Engineer: The binder, a nanobody, covers a mostly helical surface of a TusA family sulfurtransferase from Pseudomonadota, where a hydrophobic patch lies among lysines and aspartates.

The target sequence: MHILDLSGMMCPIPVLKTKKFLAPLISGEKVTIITTDPDSLQDLKDFCHKTGNYLESQTRSSDKIITIIVRR

The starting binder: QVQLQESGGGLVQAGGSLRLSCAASGSSVIFDVMGWYRQAPGKQRELVAHSFLEGYTKYADSVKGRFTISRDNAKNTVYLQMNSLKPEDTAVYYCNAIRLPSLDEIDDYWGQGTQVTVSS

Predicted structure:
Amino acid sequence: MHILDLSGMMCPIPVLKTKKFLAPLISGEKVTIITTDPDSLQDLKDFCHKTGNYLESQTRSSDKIITIIVRR
Amino acid sequence: QVQLQESGGGLVQAGGSLRLSCAASGSSVIFDVMGWYRQAPGKQRELVAHSFLEGYTKYADSVKGRFTISRDNAKNTVYLQMNSLKPEDTAVYYCNAIRLPSLDEIDDYWGQGTQVTVSS
């Protein structure tokens, strides 16, 4: 399991780093992405929709958003 | 050496339209994101719109339905079509372009800004 901590980063950086991190992964690999920018919840959802990566879950915990993406 | 040049700003009456353009020069690099920010006097700079290379776009709530961002990668240019303009849209509009050469590198470029003034 991969963990990508993007705490403190603001739009559009979380989406861009998520894209870059996912690129070398093989299909079916999971990444847990941690963000603090409130915009990132919808931004990562839109990213998954546009790219075909599977959005497994998004959970808000305190000031953090935890997004789990499965590489297409 | 990358330079962003905005154009298309000016004075327009409320309800009118303007089309902003921003051309990147000094490199043939394709940016991961191109977009627009704006800043009114005495206020913080705010996002207006982003256009991602994958075709995903993002808009500030205050401009949704009125503004449309588009880009022409062959010309390394981003556009902002602004319709149904309101006096509240009065600001300097800045072009922004971002690329990530690697996971740990961020190239972030800004234009000089173009004034948009919307009269009532």

Analyst: Every structure and change in binding here is a computed prediction, unconfirmed by measurement. Numbering runs sequentially along each chain, without an antibody scheme. Each mutant is built on and compared with the reference, the best design so far.

Engineer: The binder's S102, in CDR3, only grazes target K20. Does S102R leave affinity intact?

Analyst: Yes, predicted affinity is about the same, so the reference stays. Arginine also just brushes K20, which suggests this side chain contributes little.

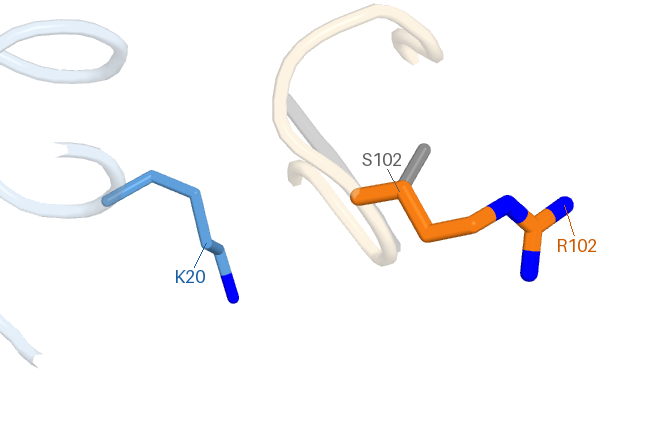
S102R beside target K20, with the old side chain gray, the new one orange and target residues blue. The close-ups each come from a single predicted structure, whose polar contacts are dashed; the discussion ignores those that don't recur across predictions.

Engineer: Its neighbour P101 also skims target K20. Is P101D a favourable change?

Analyst: No, it is predicted to be unfavourable. Aspartate stays at the margin of K20, so the contacts don't explain the loss. Proline may help hold the shape of CDR3.

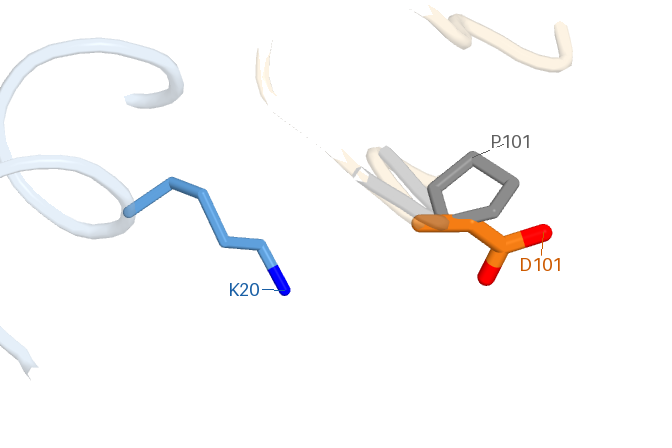
P101D beside target K20.

Engineer: In CDR1, D32 touches target L16 and forms a salt bridge with K19. In CDR2, G55 grazes target K50, while K58 touches C11 and bridges to D39 and D43. With D32Y, G55Q and K58N, does the binder hold on differently?

Analyst: Yes, its predicted hold is far weaker, and no reliable pose emerges. Removing two charged partners of the target is a plausible cause, though the substitutions can't be judged separately.

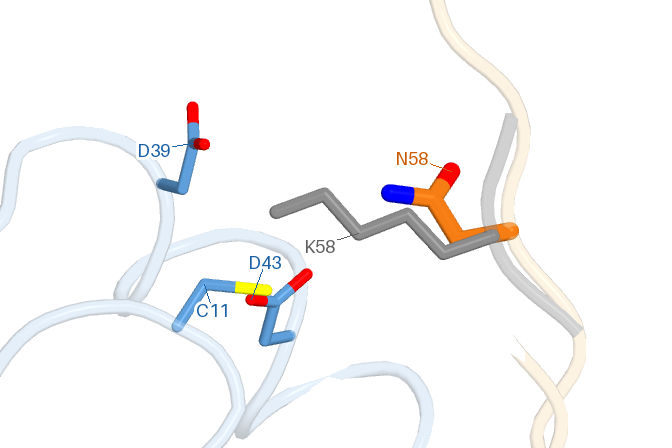
K58N laid onto the earlier design's pose, near target C11, D39 and D43.

Engineer: Does D32F alone, replacing that partner of target L16 and K19, preserve affinity?

Analyst: No, predicted affinity drops. Phenylalanine finds no lasting contact, and the binder's F52 loses target L16, although its I98 gains I13. The lost charge pairing with K19 probably matters.

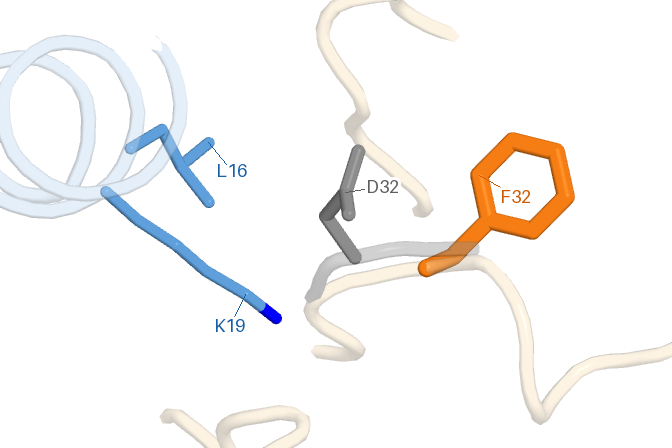
D32F with target L16 and K19.

Engineer: Beside D32, the binder's V33 rests on target P12 and L16. In CDR3, L100 lies against target L16 and K17, with a backbone hydrogen bond to K20. Is combining D32A, V33I and L100V favourable?

Analyst: No, it is predicted to be strongly unfavourable. I33 keeps the same partners, and V100 keeps the hydrogen bond while trading K17 for K20. A32 hardly reaches L16 and cannot pair with K19, which may account for part of the loss.

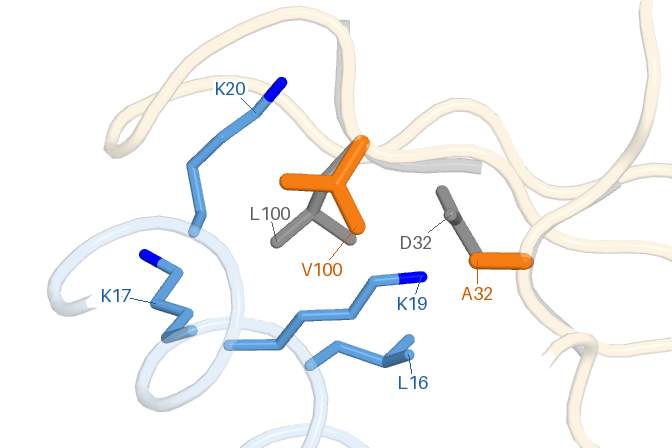
L100V and D32A with target L16, K17, K19 and K20.

Engineer: In CDR2, Y56 leans on target D46 and K50. If we swap in Y56H, does the hold change?

Analyst: Not really. The prediction is about level, and the reference stays. Histidine keeps K50 and exchanges D46 for target F47, so another flat ring seems able to serve.

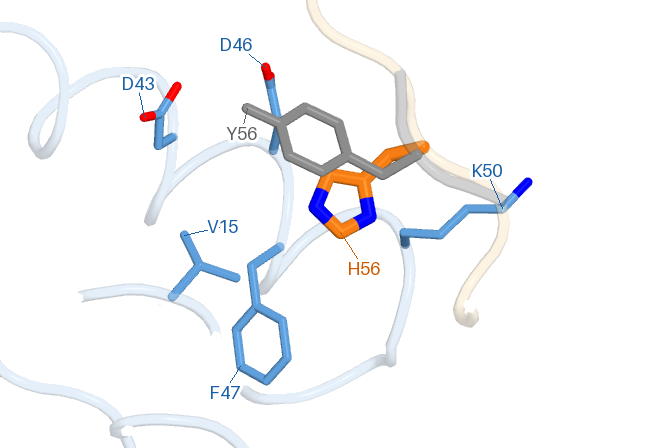
Y56H near target D46, F47 and K50.

Engineer: The binder's E54, also in CDR2, touches target T51 and forms a salt bridge with K19. Does affinity survive E54D?

Analyst: No, it is predicted to fall. Aspartate keeps that bridge and adds a backbone hydrogen bond to target K50, but loses T51. The binder's D32 also loses its bridge to K19. Glutamate's extra reach may let both acids share the lysine.

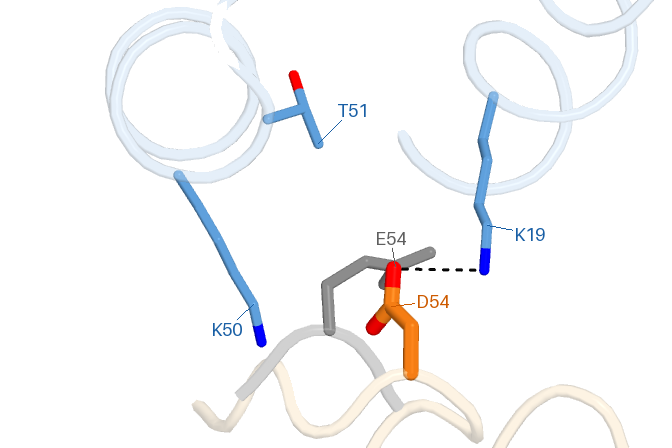
E54D with target K19, K50 and T51.

Engineer: H50 in CDR2 sits against target C11 and P12, L100 against L16 and K17, and S102 near K20. Would H50V, L100F and S102E be favourable together?

Analyst: No, predicted binding is much worse, with no trustworthy pose. Phenylalanine might crowd the target helix, but any of the three could be responsible.

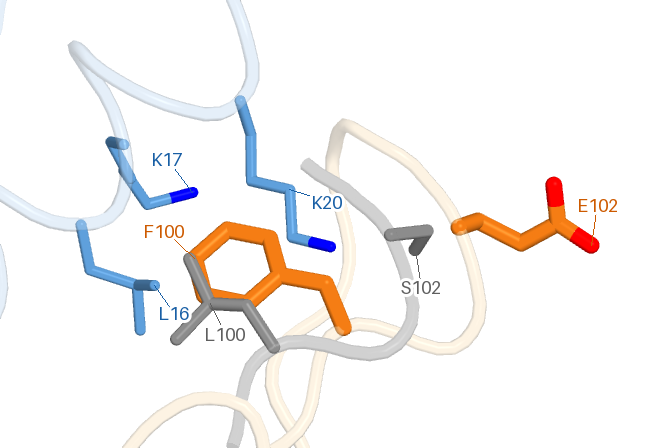
L100F and S102E near target L16, K17 and K20.

Engineer: I106 in CDR3 contacts target I13 and K17. If I106L joins E54D and L100F, at the positions facing target K19 and L16, does the hold differ?

Analyst: Yes, the modelled hold weakens sharply, and the binder can't be placed with confidence. E54D already costs something alone. L100F appears in both this mutant and the previous one, which makes it suspect without proving it harmful.

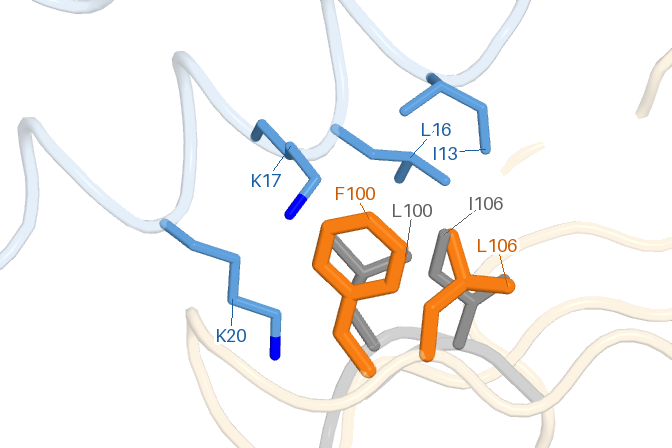
L100F and I106L near target I13, L16, K17 and K20.

Engineer: The binder's G55 and S102 skim target K50 and K20 respectively, and Y56 covers D46 and K50. Do G55P, Y56G and S102P leave affinity intact?

Analyst: No, predicted affinity falls steeply, and the pose is uncertain. A contacting ring disappears and two prolines constrain the backbone, so both packing and loop shape may suffer.

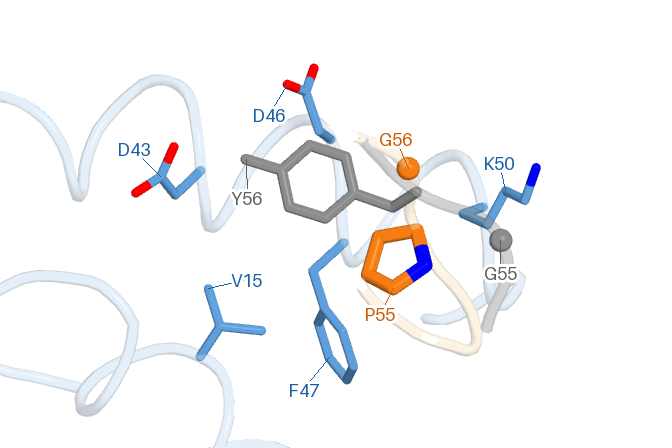
Y56G and G55P near target D46, F47 and K50.

Engineer: In CDR3, R99 has no stable contact and S102 grazes target K20. L103 touches target K17, K20 and F21, with a backbone hydrogen bond to K17. Are R99N, S102T and L103Y favourable?

Analyst: Yes, the set is predicted to be favourable and becomes the reference. Y103 keeps those contacts and also reaches target L4, while N99 and T102 add none. The larger ring probably covers more hydrophobic surface, though its share of the gain isn't isolated.

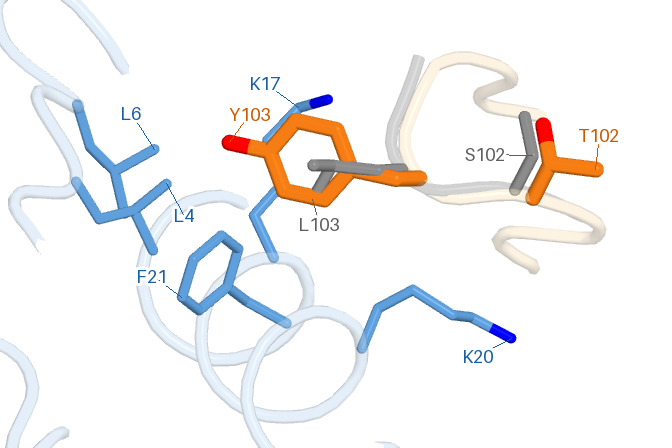
L103Y and S102T with target L4, K17, K20 and F21.

Engineer: With Y103 spanning target L4, K17, K20 and F21, does Y103R alter the hold?

Analyst: Yes, the binder is expected to lose some grip. Arginine keeps the backbone bond and touches K20 and F21, but gives up packing against L4 and K17. A positive charge probably suits this lysine-lined patch less than a ring does.

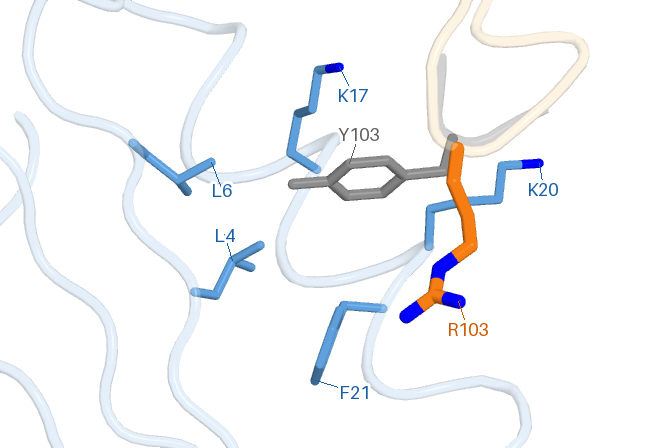
Y103R with target L4, K17, K20 and F21.

Engineer: F52 in CDR2 covers target P12, V15 and L16. Is affinity preserved if F52S comes with L100V and Y103I, which replace partners of target L16 and F21?

Analyst: No, the predicted drop is large. S52 makes no lasting contact, I103 misses L4 and K20, and V100 shifts from K17 to K20. The binder's D32 also loses its salt bridge. Shrinking three side chains together likely leaves hydrophobic surface uncovered.

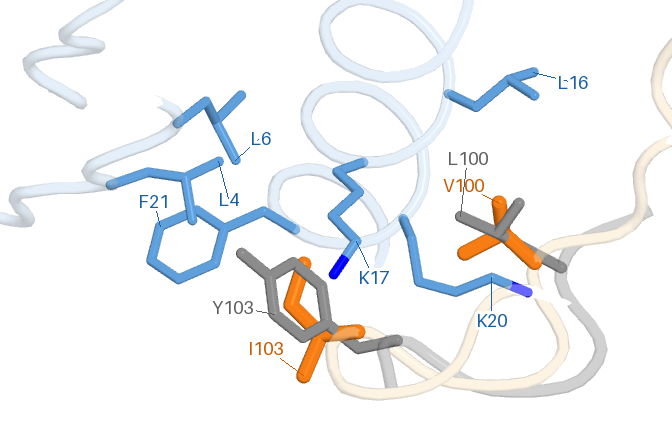
Y103I and L100V with target L4, L16, K17, K20 and F21.

Engineer: At that same contact with target P12, V15 and L16, is F52Y favourable?

Analyst: Yes, predicted binding improves, and this mutant is the new reference. Tyrosine touches the same three residues, so the contacts leave the benefit of its hydroxyl unexplained.

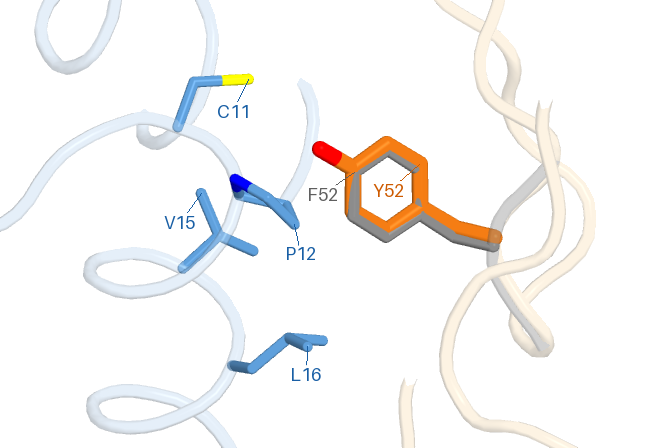
F52Y with target P12, V15 and L16.

Engineer: The binder's V33 now touches only target P12, Y56 meets D46, F47 and K50, and T57 has no steady partner. Do V33W, Y56F and T57S change the hold?

Analyst: Yes, it is predicted to hold better, and all three carry forward. W33 reaches both P12 and L16, F56 keeps the same partners, and S57 adds none. The binder's K58 moves its salt bridge from target D39 to D46 and leaves C11, while its H50 loses P12. Tryptophan may fill the hydrophobic patch better, but no substitution earns the credit alone.

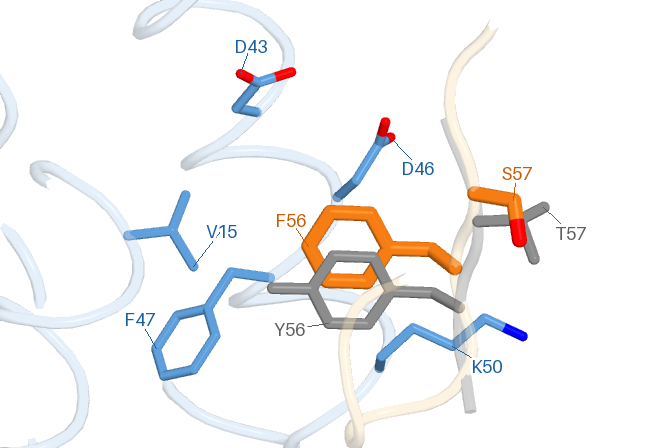
Y56F and T57S near target D46, F47 and K50.

Engineer: Y103 still lies across target L4, K17, K20 and F21. Does Y103P keep affinity intact?

Analyst: No, computed affinity declines. Proline retains the backbone bond to K17 but packs against K20 alone. As with arginine, that bond seems insufficient to make up for the missing aromatic ring.

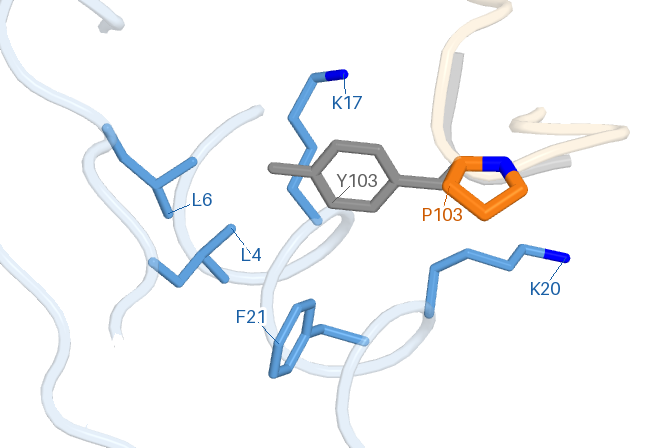
Y103P with target L4, K17, K20 and F21.

Engineer: The binder's D32 pairs with target K19 and touches L16, P101 brushes K20, and I106 now only skims I13 and K17. Are D32T, P101F and I106M favourable?

Analyst: No, they are predicted to be highly unfavourable, with no dependable pose. Earlier single substitutions at D32 and P101 each lower predicted binding, so both may contribute.

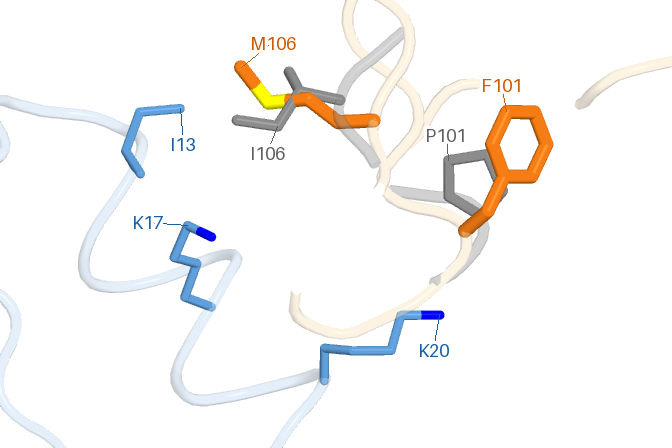
P101F and I106M near target I13, K17 and K20.

Engineer: G55 grazes target K50, F56 covers D46, F47 and K50, and Y103 spans L4 to F21. With G55N, F56V and Y103R, is the hold any different?

Analyst: Yes, it is far weaker in the prediction. N55 still just brushes K50, V56 retains only K50, and R103 keeps only F21 and the backbone bond. The binder's E54 also loses target K19, and its Y52 loses P12. Removing rings from two loops probably loosens the whole interface.

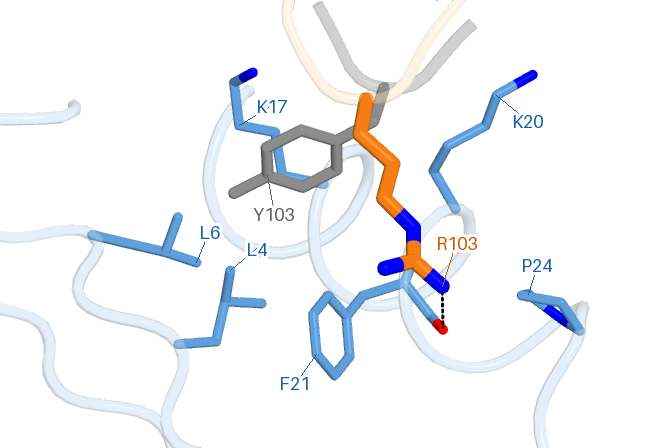
Y103R with target L4, K17, K20 and F21.

Engineer: Which design comes out best?

Analyst: The one carrying V33W, F52Y, Y56F, T57S, R99N, S102T and L103Y. It is predicted to bind far better than the start, with a confidently modelled interface.

Its sequence: QVQLQESGGGLVQAGGSLRLSCAASGSSVIFDWMGWYRQAPGKQRELVAHSYLEGFSKYADSVKGRFTISRDNAKNTVYLQMNSLKPEDTAVYYCNAINLPTYDEIDDYWGQGTQVTVSS

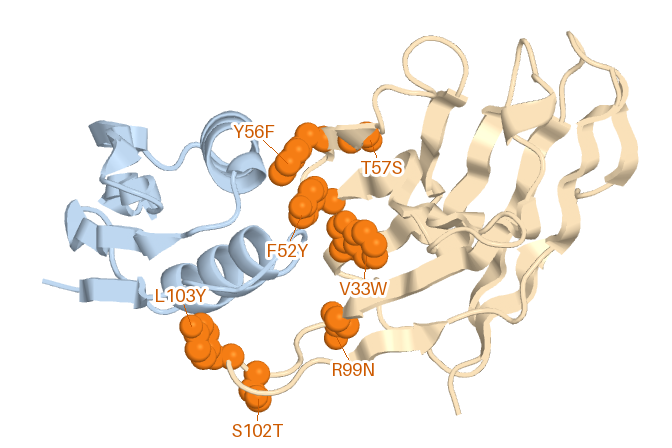
The final complex, with the target pale blue, the binder pale orange and side chains that differ from the start as orange spheres.

Engineer: What does this target want from a binder?

Analyst: The predictions favour aromatic side chains over its hydrophobic surface. The binder's W33 and Y52, supported by I98, cover target P12 and L16. A ring at binder position 56 lies along target F47 and K50, and Y103 reaches target L4 and F21. The binder's L100 and Y103 also make backbone hydrogen bonds to target K20 and K17.

Around that packing, the predictions favour matched charges: the binder's D32 and E54 share target K19, and its K58 meets target D43 and D46. Binder position 102 appears tolerant, whereas P101 seems worth keeping despite its faint contact.

They argue against removing the acid at binder position 32, shortening the one at 54, or replacing the tyrosine at 103 with arginine or proline. Small side chains at 52 and 56 and phenylalanine at 100 also look risky, although that evidence comes only from combined substitutions.